# Designing a minibinder against a ribbon-helix-helix antitoxin

The target is a ribbon-helix-helix domain antitoxin from a Bacteriovoracales toxin-antitoxin system.

Target sequence: MSNVKSFDEAIQLLRNAVKYSTIENQKHIDLSLVNAGERLEYQKALMVVQSAVSRGEFSQAEVNEKLGII

Starting binder: SFKKAVQDLEDALEEVEEKGTKKTIKKVLRALERLLKKAKNKTLRFIIRIAIKNVKKEDTAEAAIGFAAFVSFMLSMIKEVAKEAGEGAEEFSN

Predicted starting complex, target first:
Amino acid sequence: MSNVKSFDEAIQLLRNAVKYSTIENQKHIDLSLVNAGERLEYQKALMVVQSAVSRGEFSQAEVNEKLGII
Amino acid sequence: SFKKAVQDLEDALEEVEEKGTKKTIKKVLRALERLLKKAKNKTLRFIIRIAIKNVKKEDTAEAAIGFAAFVSFMLSMIKEVAKEAGEGAEEFSN
């Protein structure tokens, strides 16, 4: 089953994969803890986000801010 | 150099997008490991280590396309952090 996500929906999903490292005092995206059955949907969300960056709609810095990482 | 290591990673990613084999995924892993050796900034090293961790977890042929998207995202983060940290700043224009 494949769900096409808008940019806003992709950002919301990816926030669920954001983890905080107490050692590094930093937030990061980590898909290693995402359930195997859901991992493909997270990868599709990354494709949506990277496509928007490639088209020039958002910079990587703007995406990082929307995700609350780094 | 750090810039050459980044170029090697970009080249490895193109191979994954074209072929999607375990061999091409291992080339990405080796490129990331070489990049880590060249990185000095603490935050940059952390981001590279996260990329390596995820590549090791996602080492399957079925995930190759989604894998490329993840590594491409991490590469963009690496470049942004490297620019902020001044590592190879004069070698990058973005």
């Amino acid at each position: 089953m494949s769900n096409v996500k808008s940019f806003d929906e992709a950002i919301q999903l990816l926030r669920n994969a954001v983890k905080y490292s107490t050692i590094e005092n930093q937030k990061h995206i980590d898909l290693s803890l995402v359930n195997a059955g859901e991992r493909l949907e997270y990868q599709k969300a990354l494709m949506v986000v990277q496509s928007a960056v490639s088209r020039g709609e958002f910079s990587q810095a703007e995406v990082n801010e929307k995700l609350g990482i780094i | 150099s750090f810039k050459k290591a980044v170029q090697d990673l970009e080249d490895a990613l193109e191979e994954v997008e074209e072929k999607g084999t375990k061999k091409t995924i291992k080339k990405v892993l080796r490129a990331l490991e070489r990049l880590l050796k060249k990185a000095k900034n603490k935050t940059l090293r952390f981001i590279i280590r996260i990329a390596i961790k995820n590549v090791k977890k996602e080492d399957t042929a079925e995930a190759a396309i989604g894998f490329a998207a993840f590594v491409s995202f991490m590469l963009s983060m690496i470049k942004e952090v490297a620019k902020e940290a001044g590592e190879g700043a004069e070698e990058f224009s973005n």

All structures and outcomes here are computed, not measured by experiment.

## Step 1: Glu58→Phe and Met77→Gln

Problem: What is the predicted effect on binding of the binder mutations Glu58→Phe and Met77→Gln?

Solution: Positive, and this becomes the running best. Loop residue 58 trades a salt bridge to target Arg39 and a hydrogen bond to target Gln43 for packing against both and Leu31. In helix 4, Gln77 keeps methionine's contact with target Ile69 but loses Gln60 and Ile70. Neither mutation can be credited alone.

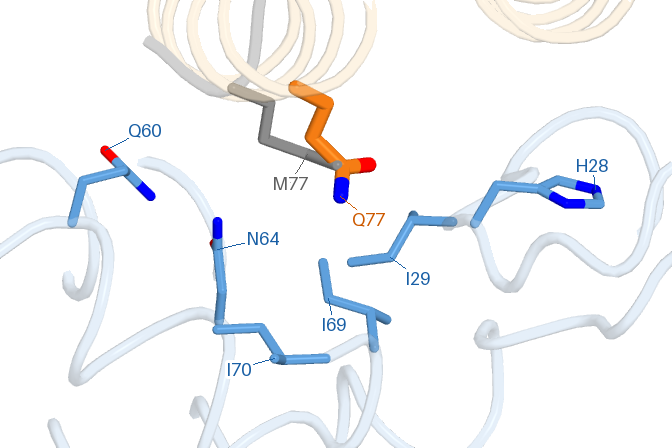
Met77→Gln near target Gln60, Ile69 and Ile70, with the old side chain gray, the new orange and target residues blue. The close-ups each come from a single predicted structure, whose polar contacts are dashed; the description keeps to bonds found in a majority of the models.

## Step 2: Phe46→Leu and Ala69→Glu

Problem: Characterise the predicted binding outcome of Phe46→Leu with Ala69→Glu.

Solution: Greatly impaired, and the binder cannot be placed reliably. Phe46, in helix 3, had rested against target Ser21, Glu24, Gln26 and His28, and Ala69, in helix 4, against target Leu46, Met47 and Gln50. Losing the ring or burying a charge could be responsible.

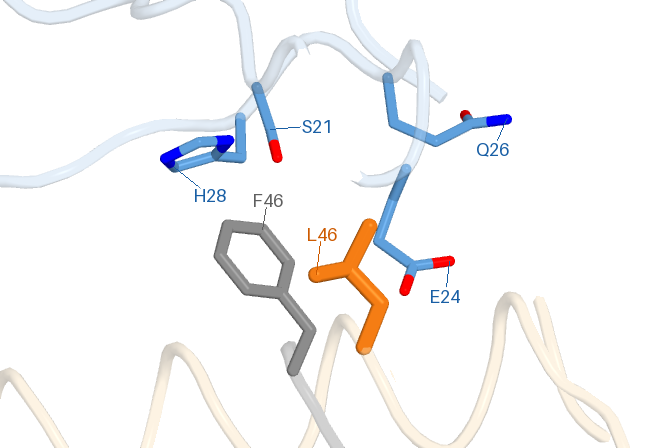
Phe46→Leu with target Ser21, Glu24, Gln26 and His28.

## Step 3: Ile65→Glu and Gly66→Ala

Problem: Tag the prediction for Ile65→Glu with Gly66→Ala: better, worse or tie.

Solution: Better, and both carry forward. Glu65 still lies against target Met47. Where glycine only grazed target Gln43, Ala66 meets both Gln43 and Met47. Its methyl may fill a gap and steady helix 4, though the mutations are not separated.

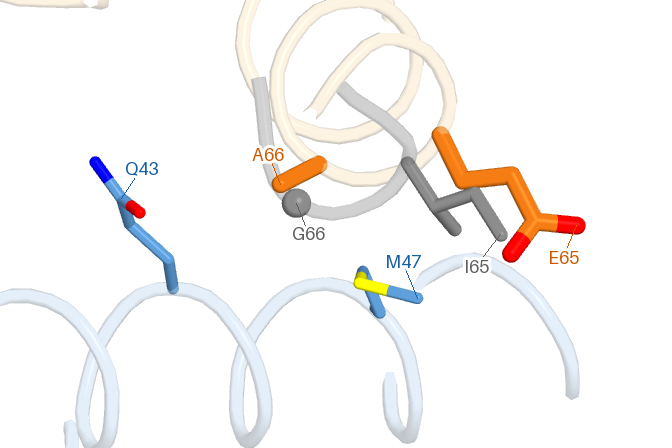
Gly66→Ala and Ile65→Glu with target Gln43 and Met47.

## Step 4: Asn54→Asp and Lys57→Asn

Problem: Suppose someone swaps in Asn54→Asp and Lys57→Asn. Is that a predicted upgrade?

Solution: No, a large downgrade. Both sit in helix 3. Asp54 keeps hydrogen bonds to the target's Leu31 and Ser32 backbone, but a bond to target Asp30 gives way to neighbouring negative charges, a plausible cost. Asn57 largely loses lysine's contact with target Ser32.

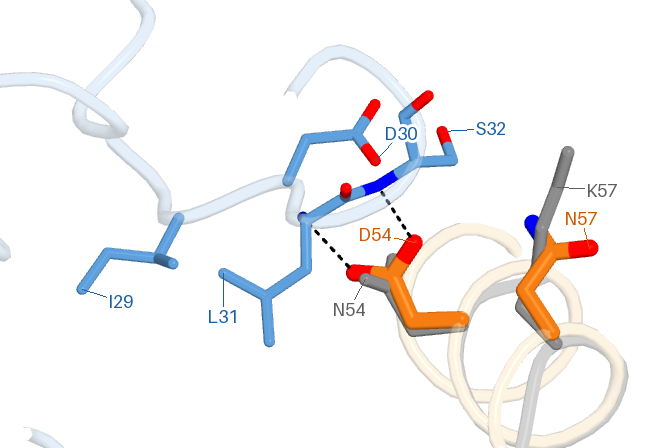
Asn54→Asp and Lys57→Asn with target Asp30, Leu31 and Ser32.

## Step 5: Gln77→Tyr

Problem: What is the expected effect of Gln77→Tyr on binding?

Solution: Strongly negative. Tyrosine keeps the contact with target Ile69, reaches Asn64, and hydrogen-bonds to target Gln26 and the Ile69 backbone. Those gains do not explain the result. Binder Ala66 and Ala69 lose contacts, so the ring may disturb how helix 4 sits.

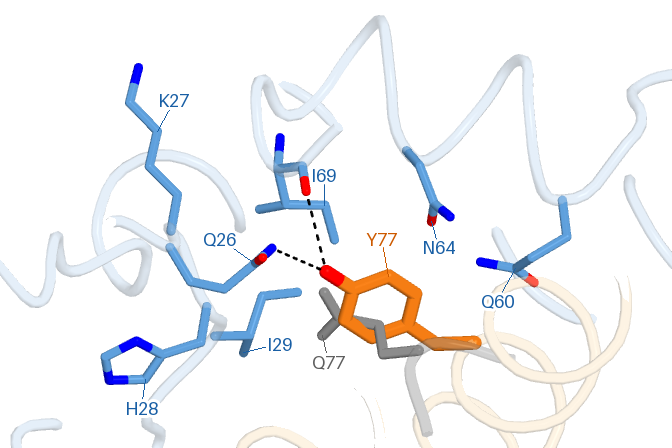
Gln77→Tyr with target Gln26, Asn64 and Ile69.

## Step 6: Phe58→Met and Met74→Glu

Problem: How would you describe modelled binding after Phe58→Met and Met74→Glu?

Solution: Impaired. Met58 touches target Gln43 as phenylalanine did. In helix 4, Met74 brushed target Ile29, while Glu74 finds no lasting partner. An unpaired charge may be costly, and binder Asn54 also loses its bond to target Asp30.

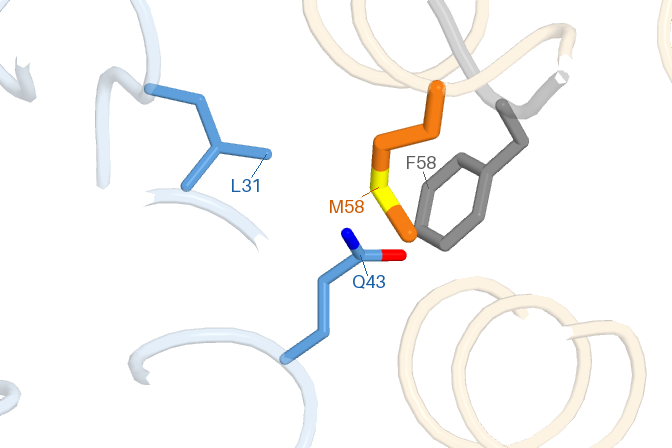
Phe58→Met with target Leu31 and Gln43.

## Step 7: Glu65→Trp

Problem: Is Glu65→Trp predicted to be better, worse or a tie?

Solution: Much worse. Tryptophan reaches beyond target Met47 to Leu40 and Lys44, but the binder shifts, and its Phe46 leaves target His28. The bulk probably displaces more useful contacts.

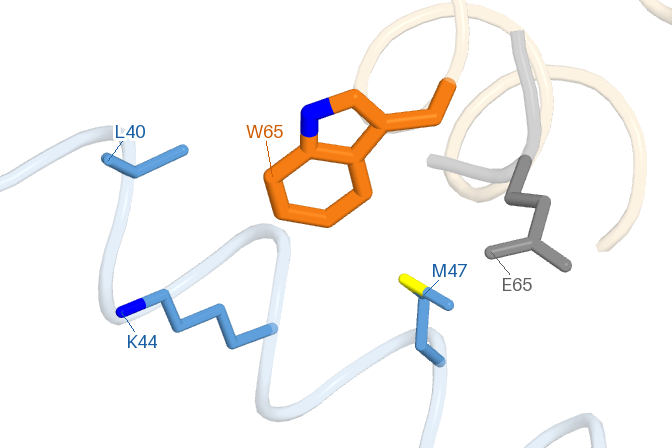
Glu65→Trp with target Leu40, Lys44 and Met47.

## Step 8: Glu80→His

Problem: Would swapping in Glu80→His upgrade predicted binding?

Solution: Yes, an upgrade, and it joins the running best. Glutamate in helix 4 hardly reached target Asn64, whereas histidine settles against target Gln60 and Ala61, a surface its mostly neutral ring may suit. Elsewhere, binder Arg49 gains a salt bridge to target Glu24.

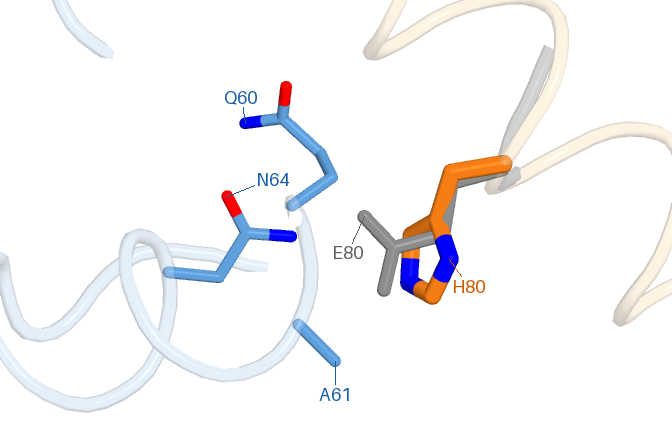
Glu80→His with target Gln60, Ala61 and Asn64, the old binder overlaid on the new pose.

## Step 9: Ile50→Gln and Ala69→Gly

Problem: What effect should Ile50→Gln with Ala69→Gly have on binding, by prediction?

Solution: Strongly negative. In helix 3, Ile50 lay across target His28 and Asp30, and glutamine keeps only His28. Gly69 all but loses target Met47. Both mutations remove nonpolar packing, so either could be responsible.

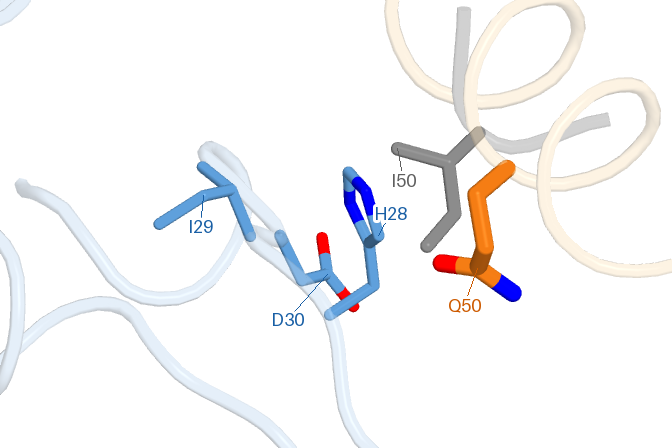
Ile50→Gln with target His28, Ile29 and Asp30.

## Step 10: Ala63→Asp and Ser76→Asn

Problem: Characterise the computed binding outcome of Ala63→Asp with Ser76→Asn.

Solution: Greatly impaired. Loop residue 63 goes from skimming target Gln43 to placing a charge against nonpolar target Leu40. In helix 4, Asn76 loses serine's hydrogen bond to target Gln60. Either mismatch might account for the drop.

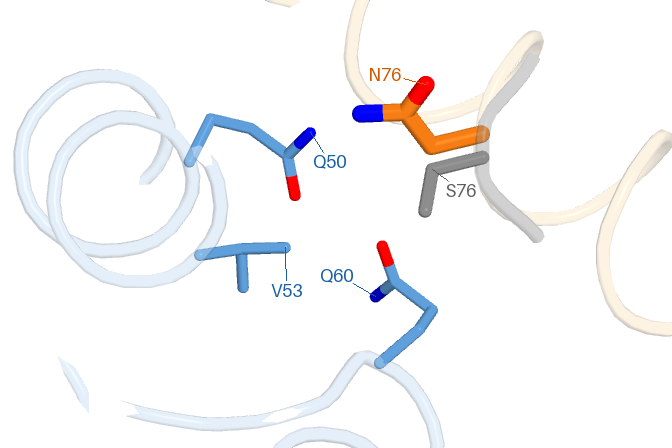
Ser76→Asn with target Gln50, Val53 and Gln60.

## Step 11: Ile50→Gln

Problem: Tag the prediction for Ile50→Gln alone: better, worse or tie.

Solution: Worse, by a wide margin. Glutamine only skims the target's His28 to Asp30 stretch, and hydrogen bonds from binder Lys53 to target Ser32 and binder Asn54 to target Asp30 vanish, as in step 9. Isoleucine's packing probably supports these polar neighbours.

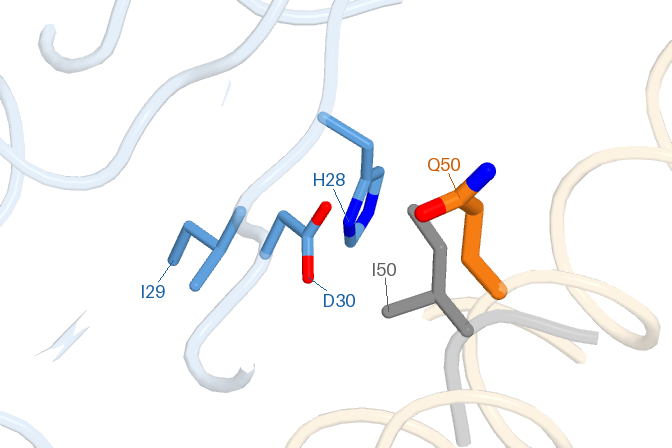
Ile50→Gln with target His28, Ile29 and Asp30.

## Step 12: Phe58→Trp

Problem: Suppose someone swaps in Phe58→Trp. Is an upgrade in binding expected?

Solution: Yes, and it carries forward. In the running best, phenylalanine has only glancing contact with target Leu31 and Gln43. Tryptophan rests against both, with no other contacts changing, so its larger ring likely closes a gap.

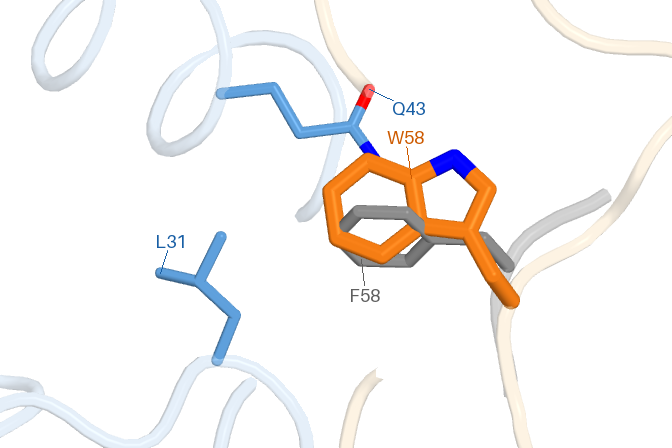
Phe58→Trp with target Leu31 and Gln43.

## Step 13: Phe46→Ser and Ala66→Arg

Problem: What is the modelled effect of Phe46→Ser with Ala66→Arg on binding?

Solution: Strongly negative. Serine gives up the ring's packing against target Ser21, Gln26, Lys27 and His28. Arg66 hydrogen-bonds to target Gln43 and spreads across Leu40, Lys44 and Met47. The lost ring is a suspect, as in step 2, but crowding by arginine is also possible.

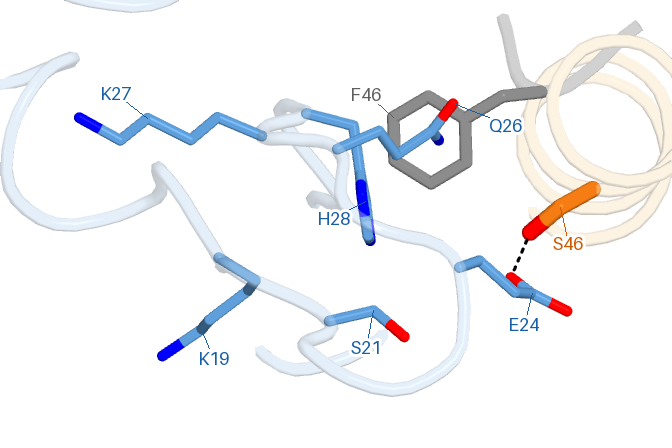
Phe46→Ser with target Ser21, Gln26, Lys27 and His28.

## Step 14: Lys57→Ala and Ala69→Gly

Problem: Describe the predicted binding outcome of Lys57→Ala with Ala69→Gly.

Solution: Impaired. Residue 57 is marginal before and after, just brushing target Ser32. Gly69 loosens the contact with target Met47, and binder Trp58 leaves target Leu31. Thinner packing may explain the loss.

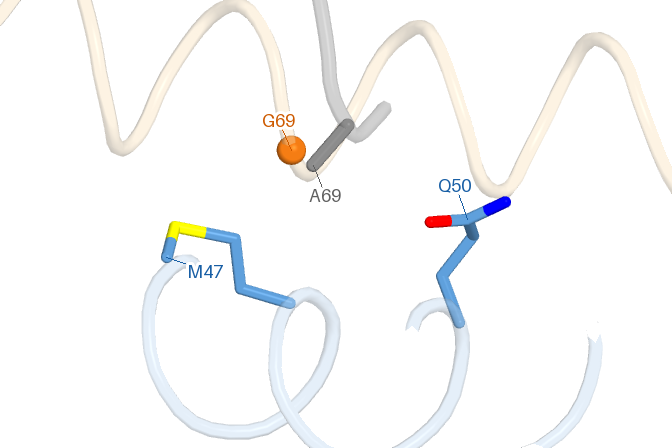
Ala69→Gly with target Met47 and Gln50.

## Step 15: Asn41→Asp and Met74→Phe

Problem: Better, worse or tie: what is predicted for Asn41→Asp with Met74→Phe?

Solution: Worse. Loop residue 41 stays clear of the target, and Phe74 meets target His28 as methionine did. Binder Phe73 loses target Gln60, but the contacts offer no clear explanation.

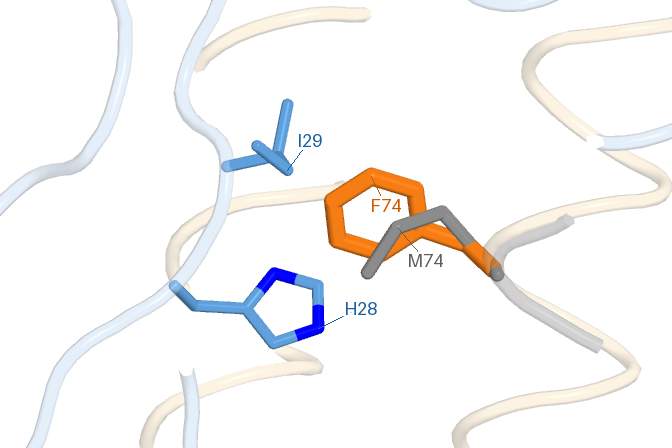
Met74→Phe with target His28 and Ile29.

## Step 16: Ala69→Gly

Problem: Would Ala69→Gly alone be an upgrade for predicted binding?

Solution: No, a large downgrade. Without its methyl, residue 69 loses target Met47, and binder Ser72 loses its hydrogen bond to target Gln50. Glycine may also loosen the helix. Why the pair in step 14 suffers less is unclear.

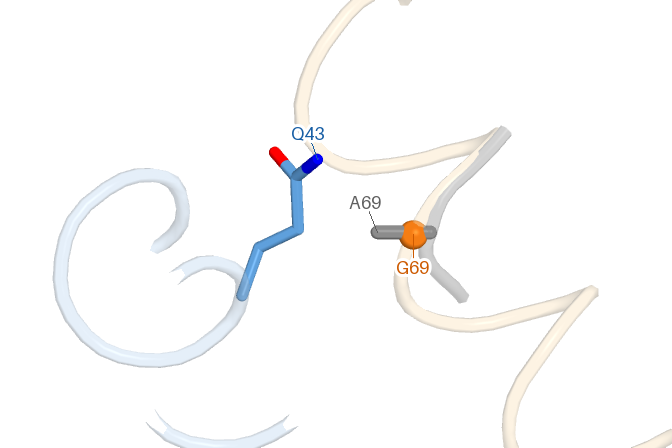
Ala69→Gly with target Gln43, the old binder overlaid on the new pose.

## The overall best design

The design from step 12 is the best, with a confidently modelled interface and far better predicted binding than the start. It carries Glu58→Trp, Ile65→Glu, Gly66→Ala, Met77→Gln and Glu80→His.

Final binder: SFKKAVQDLEDALEEVEEKGTKKTIKKVLRALERLLKKAKNKTLRFIIRIAIKNVKKWDTAEAAEAFAAFVSFMLSQIKHVAKEAGEGAEEFSN

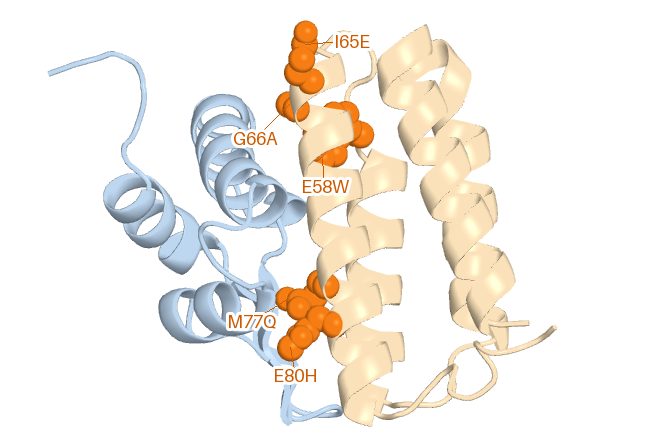
The final complex, target pale blue and binder pale orange, with side chains that differ from the start as orange spheres.

## What this target wants

Along binder helix 3, the predictions favor nonpolar side chains against the target's strands: isoleucine at 50 and, on less direct evidence, phenylalanine at 46. Beside them, Lys53 and Asn54 complement target Asp30. In the loop, a large aromatic at 58 suits target Leu31 and Gln43.

Along helix 4, they favor alanine at 69 against target Met47, and probably at 66. Phe70 and Phe73 cover target Leu46, while polar Ser76, Gln77 and His80 gather around target Gln60.

They disfavor glutamine at 50, glycine at 69, tryptophan at 65 and tyrosine at 77, and probably an acid facing target Asp30. Added bulk appears useful where it fills a gap, and harmful where it unsettles existing contacts.